# Fitting an antibody to a fungal FCP1 homology domain

How can a binder cover exposed hydrophobic side chains while satisfying the charges around them? That is the problem posed by this mostly helical site on an FCP1 homology domain-containing protein from Dikarya. The binder is an antibody Fv with a heavy chain (HC) and a light chain (LC). Every structure and binding outcome here is a computational prediction, and none comes from an assay.

The target, possibly one domain of a larger protein: MVEVILNGRSMLYHVYKRPFVDYFLRKVSGWYTLVIFTASMQEYADPVIDWLDGGRGLFSRRFFRESCTQQQGGSYSKDLALVDEDLRRICLIDNSPISYSNHPANGIPIEGWISDPSDEALLDLLPVLDSLRFATDVRRILGIRGF

The starting Fv: VH: QVQLVQSGAEVKKPGASVKVSCKASGYTKTKYYMSWVRQAPGQGLEWMGVILLFGLTKYAQKLQGRVTMTTDTSTSTAYMELRSLRSDDTAVYYCARGKYAYLDVWGQGTTVTVSS VL: DIQMTQSPSSLSASVGDRVTITCRASEDIFRILSWYQQKPGKAPKLLIYAANRLRTGVPSRFSGSGSGTDFTLTISSLQPEDFATYYCQQFDDGITFGQGTKLEIK

Structure prediction before any mutation:
């Protein structure tokens, strides 16, 4: 998932795109049904999601903090069963392992990003995502290989 | 440091097949594709296809039906087989490793000559 | 398929010259464009990826620019070892190379 930097608490935020995010979204939107699942409040997340989308209709559904389960220390887990009961064809890209702790075999880790313009993490995910389109159960691939 | 070492030169007759190997050393298999690229004498680079993760492949349309690309993960070796050879398949064949956007490590090339 | 057109096809230049090679894509490829150098009898060598990112170990006299459909490779002060053939490459629905630009000593 793309992370953004928020400056202050004003009504207008300065946000930055992770390198390759527009290309990444173009490729994966042709391969997958895209869903946003965020621990952010809807009011803060929606403007950022709309900005990333750019009117393209990329995201089929959006889940916000109220759909997450709060853990000790203020972290949130994301129950992928809310997206679909059949977990064979769902993966979650997240920088926090706690997010997919209910379904560890469905998680794809990504390092968090703030501002590094040399970051290539989204490009690094594309080979796995391109290949997983053809898996009958992604958990057999991701869970065994320790992605 | 990753190196790709290819099998030696081959001379074939029209109608035969050739299978070129590409062994990776200094292993970093995660997050990388293996492509095959060829170059006829005096010509530019021509992409032949790519081995995606989990043994899946995409081939250039021109070569569909004549090419098979496989891997043997136990030996870290990729293979490209080209069947029904013609004289215009004479070329240097390269394997190249890359991320989705670029090819950062290339093998030394394998010359395949197809002549009667 | 996306077509990649390089210009010029060949170029003569002297050591110390500034050289520019262009590459045009038939469709918008964002910034997903790479440049390679190939010397006779050798495999291609990646110089630049993502239009303007210099690979580690490549001399800083090489630079790349462009986005969308029009891209350039620039060598700011040509050196004797830079005489080679240069290829651009895109990766969208498969890989396409430009036809190459041969850079020769004048």
């Amino acid at each position: 998932m793309v992370e953004v930097i928020l400056n202050g608490r004003s009504m207008l935020y300065h946000v930055y795109k992770r390198p390759f995010v527009d290309y990444f979204l173009r490729k994966v939107s042709g391969w997958y049904t895209l869903v946003i699942f965020t621990a952010s409040m809807q009011e803060y997340a929606d403007p950022v999601i709309d900005w990333l989308d750019g009117g393209r209709g990329l995201f089929s559904r959006r889940f916000f903090r109220e759909s997450c389960t709060q853990q000790q220390g203020g972290s949130y887990s994301k129950d992928l069963a809310l997206v679909d009961e059949d977990l064979r064809r769902i993966c979650l890209i997240d920088n926090s392992p706690i997010s997919y702790s209910n379904h560890p075999a469905n998680g794809i880790p990504i390092e968090g990003w703030i501002s590094d313009p040399s970051d290539e993490a989204l490009l690094d995910l594309l080979p796995v995502l391109d290949s997983l389109r053809f898996a009958t159960d992604v958990r057999r691939i991701l869970g065994i290989r320790g992605f | 440091q990753v190196q790709l070492v290819q099998s030696g030169a081959e001379v074939k007759k029209p109608g035969a097949s050739v299978k070129v190997s590409c062994k990776a050393s200094g292993y970093t298999k995660t997050k990388y594709y293996m492509s095959w690229v060829r170059q006829a004498p005096g010509q530019g680079l021509e992409w032949m296809g790519v081995i995606l993760l989990f043994g899946l492949t995409k081939y250039a349309q021109k070569l569909q039906g004549r090419v098979t690309m496989t891997t043997d993960t136990s030996t870290s070796t990729a293979y490209m087989e080209l069947r029904s050879l013609r004289s215009d398949d004479t070329a240097v064949y390269y394997c190249a490793r890359g991320k989705y956007a670029y090819l950062d490590v290339w093998g030394q090339g394998t010359t395949v000559t197809v002549s009667s | 398929d996306i077509q990649m057109t390089q210009s010029p096809s060949s170029l003569s230049a002297s050591v110390g010259d500034r050289v520019t090679i262009t590459c045009r894509a038939s469709e918008d490829i964002f910034r997903i464009l790479s440049w390679y150098q190939q010397k006779p009898g050798k495999a291609p060598k990646l110089l630049i990826y993502a239009a303007n990112r210099l690979r580690t170990g490549v001399p800083s006299r090489f630079s790349g620019s462009g986005s969308g459909t029009d891209f350039t490779l620039t060598i700011s002060s040509l050196q004797p070892e830079d005489f080679a053939t240069y290829y651009c490459q895109q990766f969208d629905d498969g890989i396409t190379f430009g036809q190459g630009t041969k850079l020769e000593i004048k």

Numbering runs sequentially along each chain, not by an antibody scheme. Binder residues carry HC or LC, and unprefixed residues belong to the target. Each step makes several replacements in the running best and is compared with it, so no outcome can be pinned on one replacement.

## Step 1: HC p.Phe54Met / LC p.Arg53Trp/p.Asp92Glu

HC Phe54, in CDR-H2, lies against Ser131, Leu132, Ile141, Arg145 and Phe147. LC Arg53, in CDR-L2, touches Phe20, pairs with Glu120 and hydrogen-bonds to the backbone of Pro117, Ser118 and Asp119. LC Asp92, in CDR-L3, pairs with Arg26 and Lys27. Which way does affinity shift?

Downward, by prediction, so the starting design stays. No reliable pose emerges, but tryptophan probably cannot replace arginine's charge and multiple hydrogen bonds.

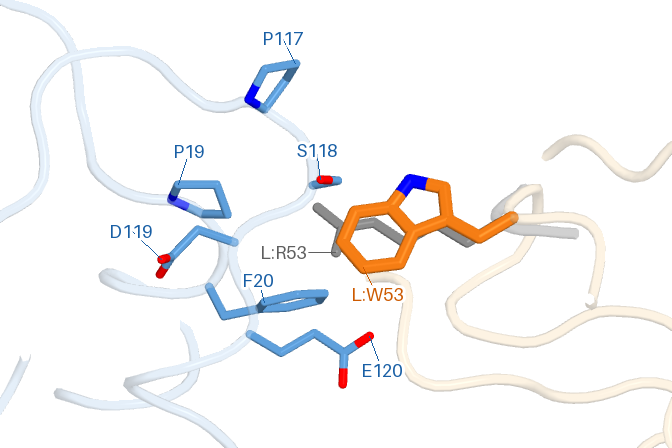
LC p.Arg53Trp beside Phe20 and the Pro117 to Glu120 stretch, with the old side chain gray, the new one orange and target residues blue. In every panel, a dashed line is a polar contact in that particular model; the text counts only contacts that most of the models share.

## Step 2: HC p.Phe54Tyr/p.Tyr100Leu/p.Tyr102Trp

HC Phe54 occupies the largely hydrophobic patch around Ile141. In CDR-H3, HC Tyr100 rests on Leu126 and Asp130, and HC Tyr102 hydrogen-bonds to Glu120. Is this variant worth pursuing for binding?

No, it is predicted to bind worse and is set aside. Its placement is uncertain. A hydroxyl may be unwelcome in that patch, and leucine may cover Leu126 less well than a ring.

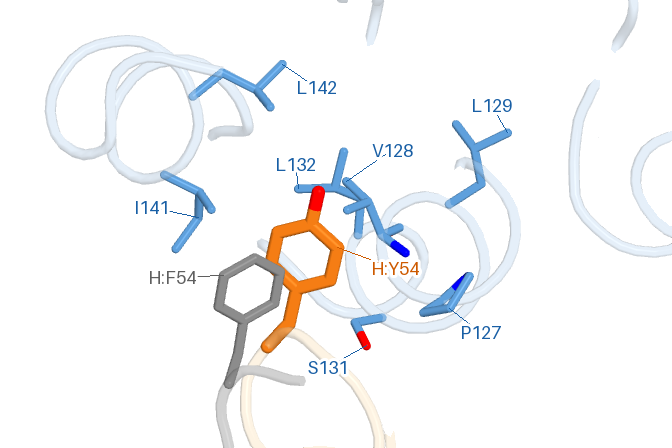
HC p.Phe54Tyr, laid onto the earlier pose, near Val128, Ser131, Leu132 and Ile141.

## Step 3: HC p.Leu53Phe/p.Leu56Tyr

In CDR-H2, HC Leu53 touches Val128 and makes a backbone hydrogen bond to Ser131, while HC Leu56 meets Ser131 and Phe134. Is this variant going to bind the target worse?

No, it is predicted to bind better and becomes the running best. HC Phe53 only grazes Arg145, and HC Tyr56 lies against Ser131. These sparse contacts do not explain the gain.

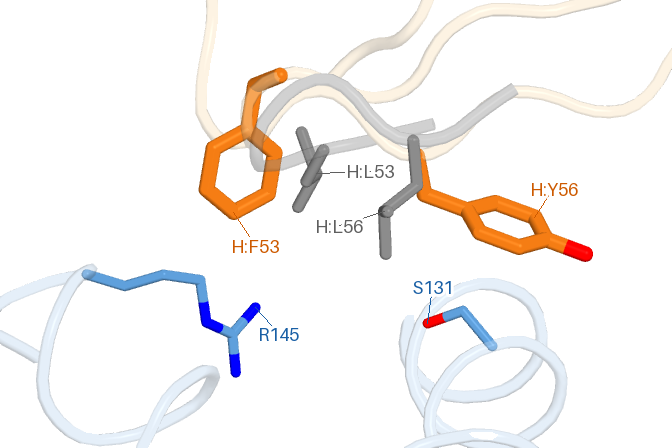
HC p.Leu53Phe/p.Leu56Tyr near Ser131 and Arg145, with the old binder laid onto the new pose.

## Step 4: LC p.Ile32Val/p.Phe91Tyr

LC Ile32, in CDR-L1, sits against Phe20 and Tyr23, and LC Phe91, in CDR-L3, brushes Tyr23. Do these replacements compromise binding?

Yes, predicted binding is severely compromised, and both are dropped. With no dependable pose, one can only infer that removing a carbon and adding a hydroxyl upset a close fit around Tyr23.

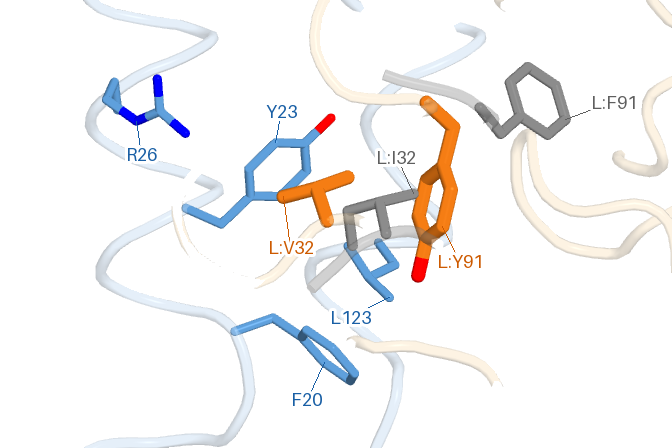
LC p.Ile32Val/p.Phe91Tyr with Phe20, Tyr23, Arg26 and Leu123.

## Step 5: HC p.Leu52Phe/p.Tyr102Asn / LC p.Phe30Leu

HC Leu52, in CDR-H2, rests on Pro127, and HC Tyr102 hydrogen-bonds to Glu120. LC Phe30, in CDR-L1, contacts Tyr23. How would these replacements change engagement with the target?

They greatly weaken modelled engagement and are not kept. The pose is unresolved. A new ring may crowd Pro127, while leucine gives up aromatic contact with Tyr23.

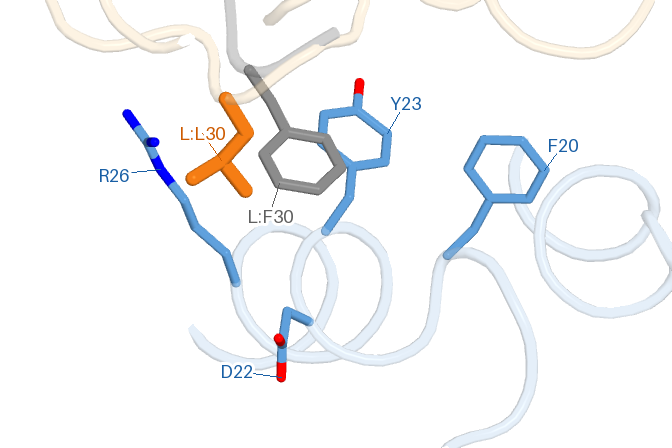
LC p.Phe30Leu with Phe20, Asp22, Tyr23 and Arg26.

## Step 6: HC p.Tyr100Phe/p.Ala101Pro

HC Tyr100 now lies among Tyr23, Leu126 and Pro127, while its neighbour HC Ala101 has no lasting target contact. Does this pair raise binding?

It does, by a large predicted margin, and both replacements join the running best. HC Phe100 keeps the old partners and adds Leu123, which HC Pro101 also touches. Shedding the hydroxyl probably suits this nonpolar surface, and proline may stiffen the loop. Elsewhere, LC Arg31 gains contact with Phe20 as LC Ile32 loses it.

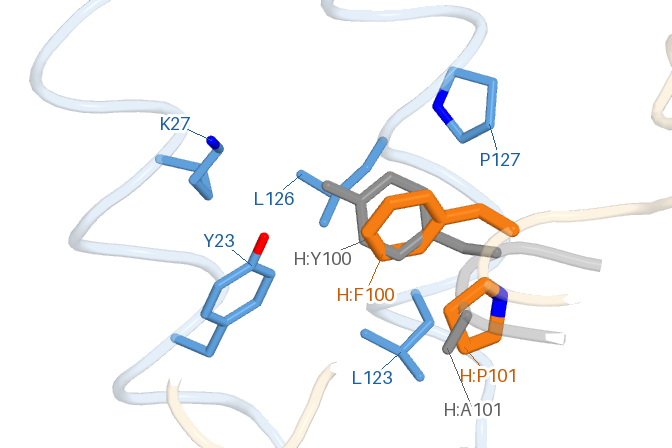
HC p.Tyr100Phe/p.Ala101Pro with Tyr23, Leu123, Leu126 and Pro127.

## Step 7: HC p.Phe53Thr / LC p.Tyr49Arg

HC Phe53 has no persistent contact in the running best. LC Tyr49, a framework residue, lies against Glu120 and hydrogen-bonds to it. In which direction does affinity move?

Downward; predicted affinity drops steeply, and the variant is discarded. LC Arg49 forms a salt bridge with Glu120, and HC Thr53 finds no steady partner. However, HC Phe100 loses Tyr23 and HC Phe54 loses Val128. The new ion pair may add little because LC Arg53 already serves that glutamate.

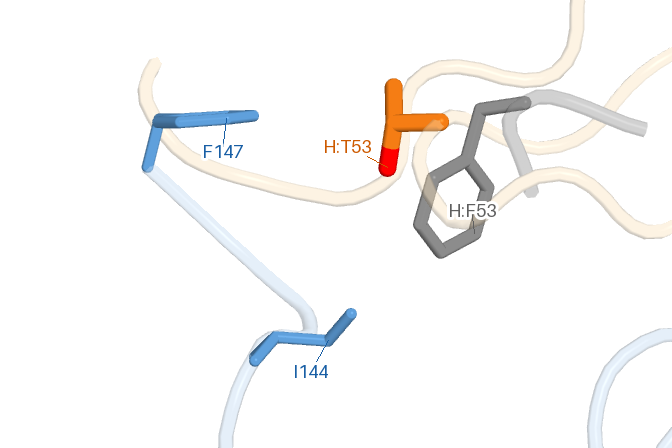
HC p.Phe53Thr near Ile144 and Phe147.

## Step 8: HC p.Lys99Arg / LC p.Phe30Asp

HC Lys99, in CDR-H3, forms a salt bridge with Asp124, and LC Phe30 covers Tyr23 and Arg26. Is this variant worth taking further?

No, it is expected to bind far worse, so the running best stands. No trustworthy pose is found. Aspartate could in principle pair with Arg26, but it probably cannot replace a ring's broad contact. Arginine keeps the charge of HC Lys99 while altering its shape.

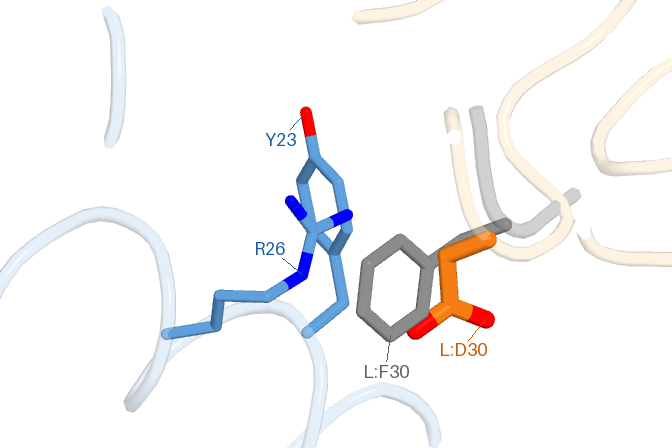
LC p.Phe30Asp with Tyr23 and Arg26.

## Step 9: HC p.Tyr27Phe/p.Phe54Glu / LC p.Arg31Ile

HC Tyr27, in CDR-H1, makes no steady contact. HC Phe54 meets Val128, Ser131 and Ile141, and LC Arg31, in CDR-L1, leans on Phe20. Will this variant bind worse?

Yes, much worse in the model, and it is left behind. HC Phe27 remains unengaged and LC Ile31 still touches Phe20, but HC Glu54 loses the ring's contacts. A carboxylate likely prefers water to this hydrophobic patch. HC Tyr56 gains a hydrogen bond to Asp130, while LC Arg53 loses one to the Asp119 backbone.

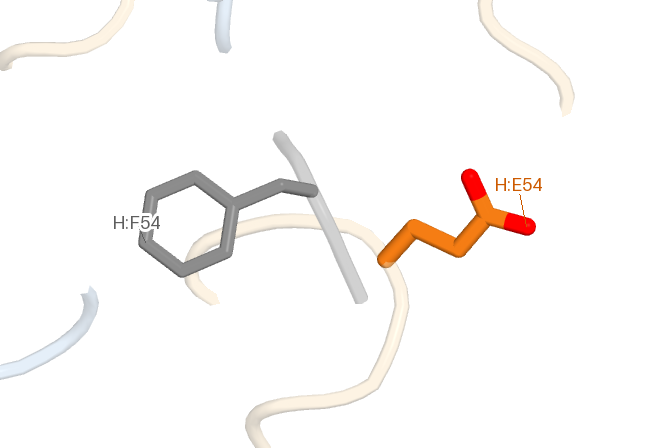
HC p.Phe54Glu, with the old binder laid onto the new pose and no target residue close enough to draw.

## Step 10: LC p.Ala50Gly/p.Asp92Glu

LC Ala50, in CDR-L2, touches Phe20. LC Asp92 hydrogen-bonds to Tyr23 and forms salt bridges with Arg26 and Lys27. Is binding compromised?

Yes, computed binding suffers heavily, and neither replacement is kept. The complex cannot be placed reliably. Glycine removes the methyl group facing Phe20, and glutamate's extra length may misalign the polar network despite conserving charge.

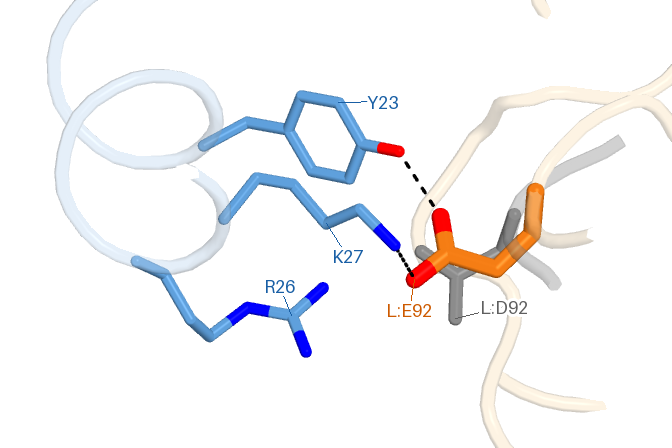
LC p.Asp92Glu with Tyr23, Arg26 and Lys27.

## Step 11: HC p.Phe53Val/p.Tyr56Ser / LC p.Tyr49Lys

HC Phe53 lacks a steady partner, HC Tyr56 covers Ser131 and Phe134, and LC Tyr49 holds Glu120. What happens to engagement with the target?

It is predicted to weaken, so the running best stays. HC Val53 reaches Pro127 and makes a backbone hydrogen bond to Ser131, and LC Lys49 pairs with Glu120. But HC Ser56 only skims Phe134, and HC Lys58 sits near the like-charged Arg133. The lost aromatic surface may outweigh the new bonds.

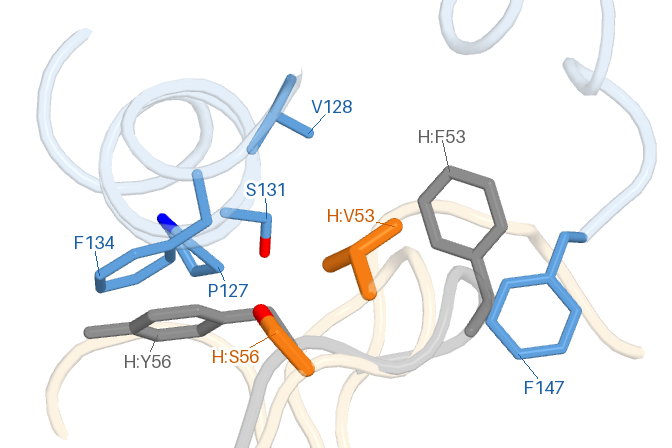
HC p.Phe53Val/p.Tyr56Ser near Pro127, Ser131 and Phe134, with the old binder laid onto the new pose.

## Step 12: HC p.Tyr56Met / LC p.Asp92Ser

HC Tyr56 rests on Ser131 and Phe134, while LC Asp92 links Tyr23, Arg26 and Lys27. Do these replacements raise binding?

They don't; they lower predicted binding sharply and are dropped. There is no firm pose to inspect, but neutral serine cannot form the salt bridges, which is a plausible cost.

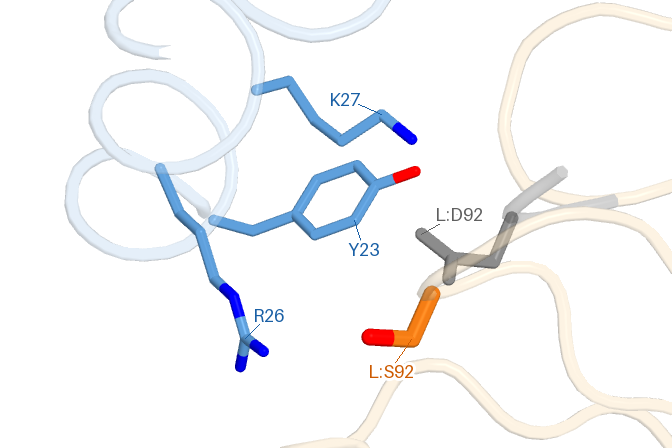
LC p.Asp92Ser with Tyr23, Arg26 and Lys27.

## Step 13: HC p.Phe53Val / LC p.Ile32Phe/p.Arg53Lys

HC Phe53 has no stable contact, and LC Ile32 touches Tyr23. LC Arg53 engages Phe20, Glu120 and the backbone from Pro117 to Asp119. Where does affinity go?

Far downward, by prediction, and the variant is not carried forward. The pose shifts. HC Val53 again meets Pro127 and Ser131, and LC Phe32 spreads over Tyr23, Arg26 and Lys27. LC Lys53 retains only Phe20, and HC Phe100 loses Leu123 and Pro127. Lysine probably cannot reproduce arginine's hydrogen bonds, and the added ring may displace the binder.

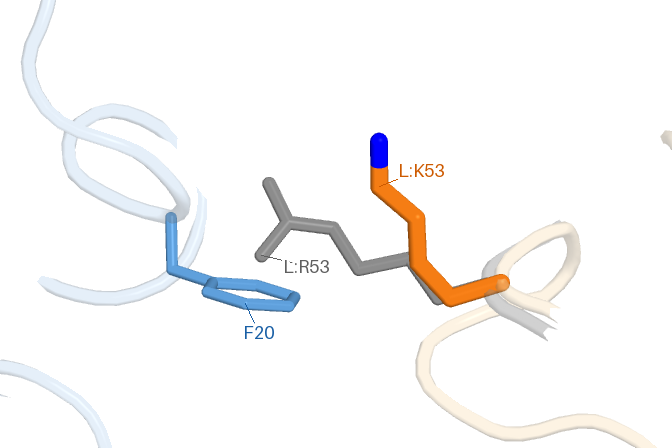
LC p.Arg53Lys beside Phe20, with the old binder laid onto the new pose.

## Step 14: HC p.Phe54Val / LC p.Phe30Arg

HC Phe54 contacts Val128, Ser131 and Ile141, while LC Phe30 contacts Tyr23 and Arg26. Does this variant merit pursuit for binding?

No, it is predicted to bind much worse and is set aside. Its pose is undetermined. Valine may be too short to fill the patch, and the new arginine may be repelled by Arg26.

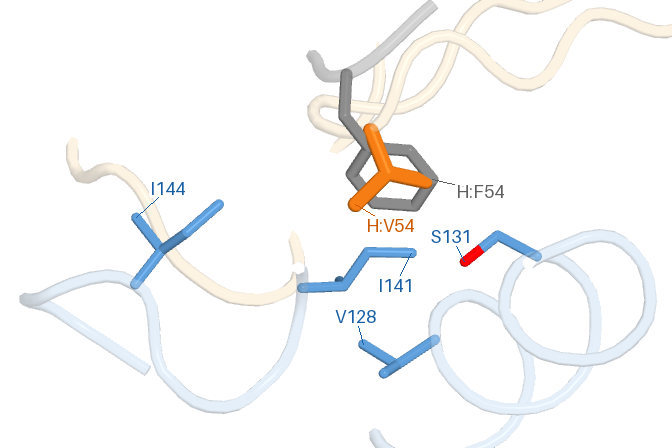
HC p.Phe54Val with Val128, Ser131, Ile141 and Ile144.

## Step 15: LC p.Asp28Gln/p.Ile32Glu

In CDR-L1, LC Asp28 lightly touches Arg26, and LC Ile32 sits against Tyr23. Is this variant going to bind worse?

Yes, far worse as modelled, and the running best is unchanged. No convincing pose results. Glutamate likely puts charge where nonpolar contact is preferred, while glutamine removes a negative charge near Arg26.

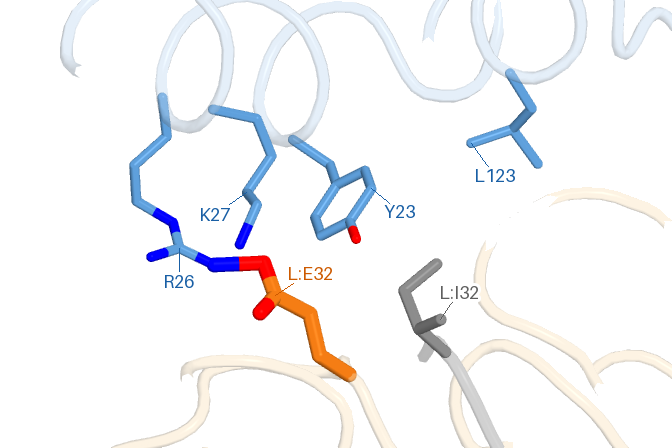
LC p.Ile32Glu with Tyr23, Arg26, Lys27 and Leu123.

## Step 16: HC p.Lys31Arg/p.Tyr102Lys / LC p.Arg31Glu

HC Lys31, in CDR-H1, grazes Asp124. HC Tyr102 no longer has a steady contact, and LC Arg31 leans on Phe20. Do these replacements compromise binding?

They don't; they strengthen predicted binding and enter the running best. HC Arg31 settles on Val128, HC Lys102 brushes Glu120, and LC Glu31 still touches Phe20. HC Thr30 gains Phe147, although HC Phe54 loses Val128 and HC Tyr56 loses Ser131. The added CDR-H1 contact may help, as may a positive charge near Glu120.

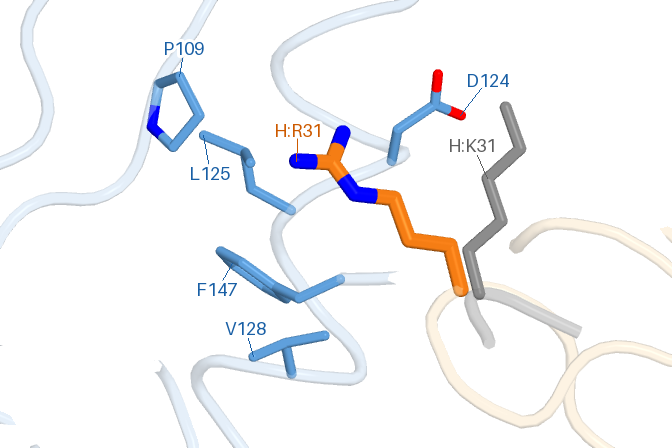
HC p.Lys31Arg with Asp124, Leu125, Val128 and Phe147.

## The resulting design

The best design overall comes from step 16 and also carries the replacements from steps 3 and 6. Its interface is confidently modelled, and it is predicted to bind far better than the start.

Its sequence: VH: QVQLVQSGAEVKKPGASVKVSCKASGYTKTRYYMSWVRQAPGQGLEWMGVILFFGYTKYAQKLQGRVTMTTDTSTSTAYMELRSLRSDDTAVYYCARGKFPKLDVWGQGTTVTVSS VL: DIQMTQSPSSLSASVGDRVTITCRASEDIFEILSWYQQKPGKAPKLLIYAANRLRTGVPSRFSGSGSGTDFTLTISSLQPEDFATYYCQQFDDGITFGQGTKLEIK

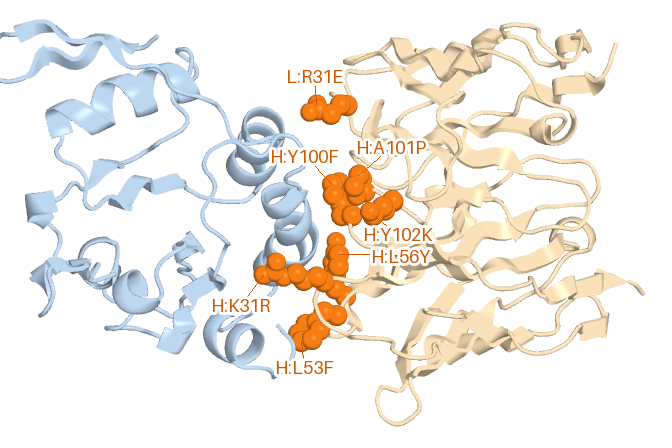
The whole final complex, with the target pale blue, the binder pale orange and side chains that differ from the start as orange spheres.

## What this target wants

The predictions favor a nonpolar centre, with HC Phe100 and HC Pro101 covering the surface formed by Tyr23, Leu123, Leu126 and Pro127. Beside it, LC Phe30 and the medium-sized LC Ile32 meet Tyr23, and LC Ala50 meets Phe20. On the CDR-H2 side, they favor HC Leu52 on Pro127 and aromatic rings: HC Phe53 on Ile144, HC Phe54 on Ile141 and HC Tyr56 on Phe134. HC Thr30 and HC Arg31 extend the contact to Phe147 and Val128.

Around that centre, the predictions favor charges of a particular shape. LC Asp92 serves Arg26 and Lys27, and HC Lys99 pairs with Asp124. LC Arg53 holds Glu120 and the backbone before it, helped at Glu120 by the neutral LC Tyr49.

Because replacements always come in groups, the cautions are inferences. The predictions argue against putting charge on HC Phe54, LC Phe30 or LC Ile32, shrinking the contacting rings, or trading LC Tyr49 for another salt bridge. They also discourage treating equal charges as interchangeable, whether glutamate for LC Asp92 or lysine for LC Arg53.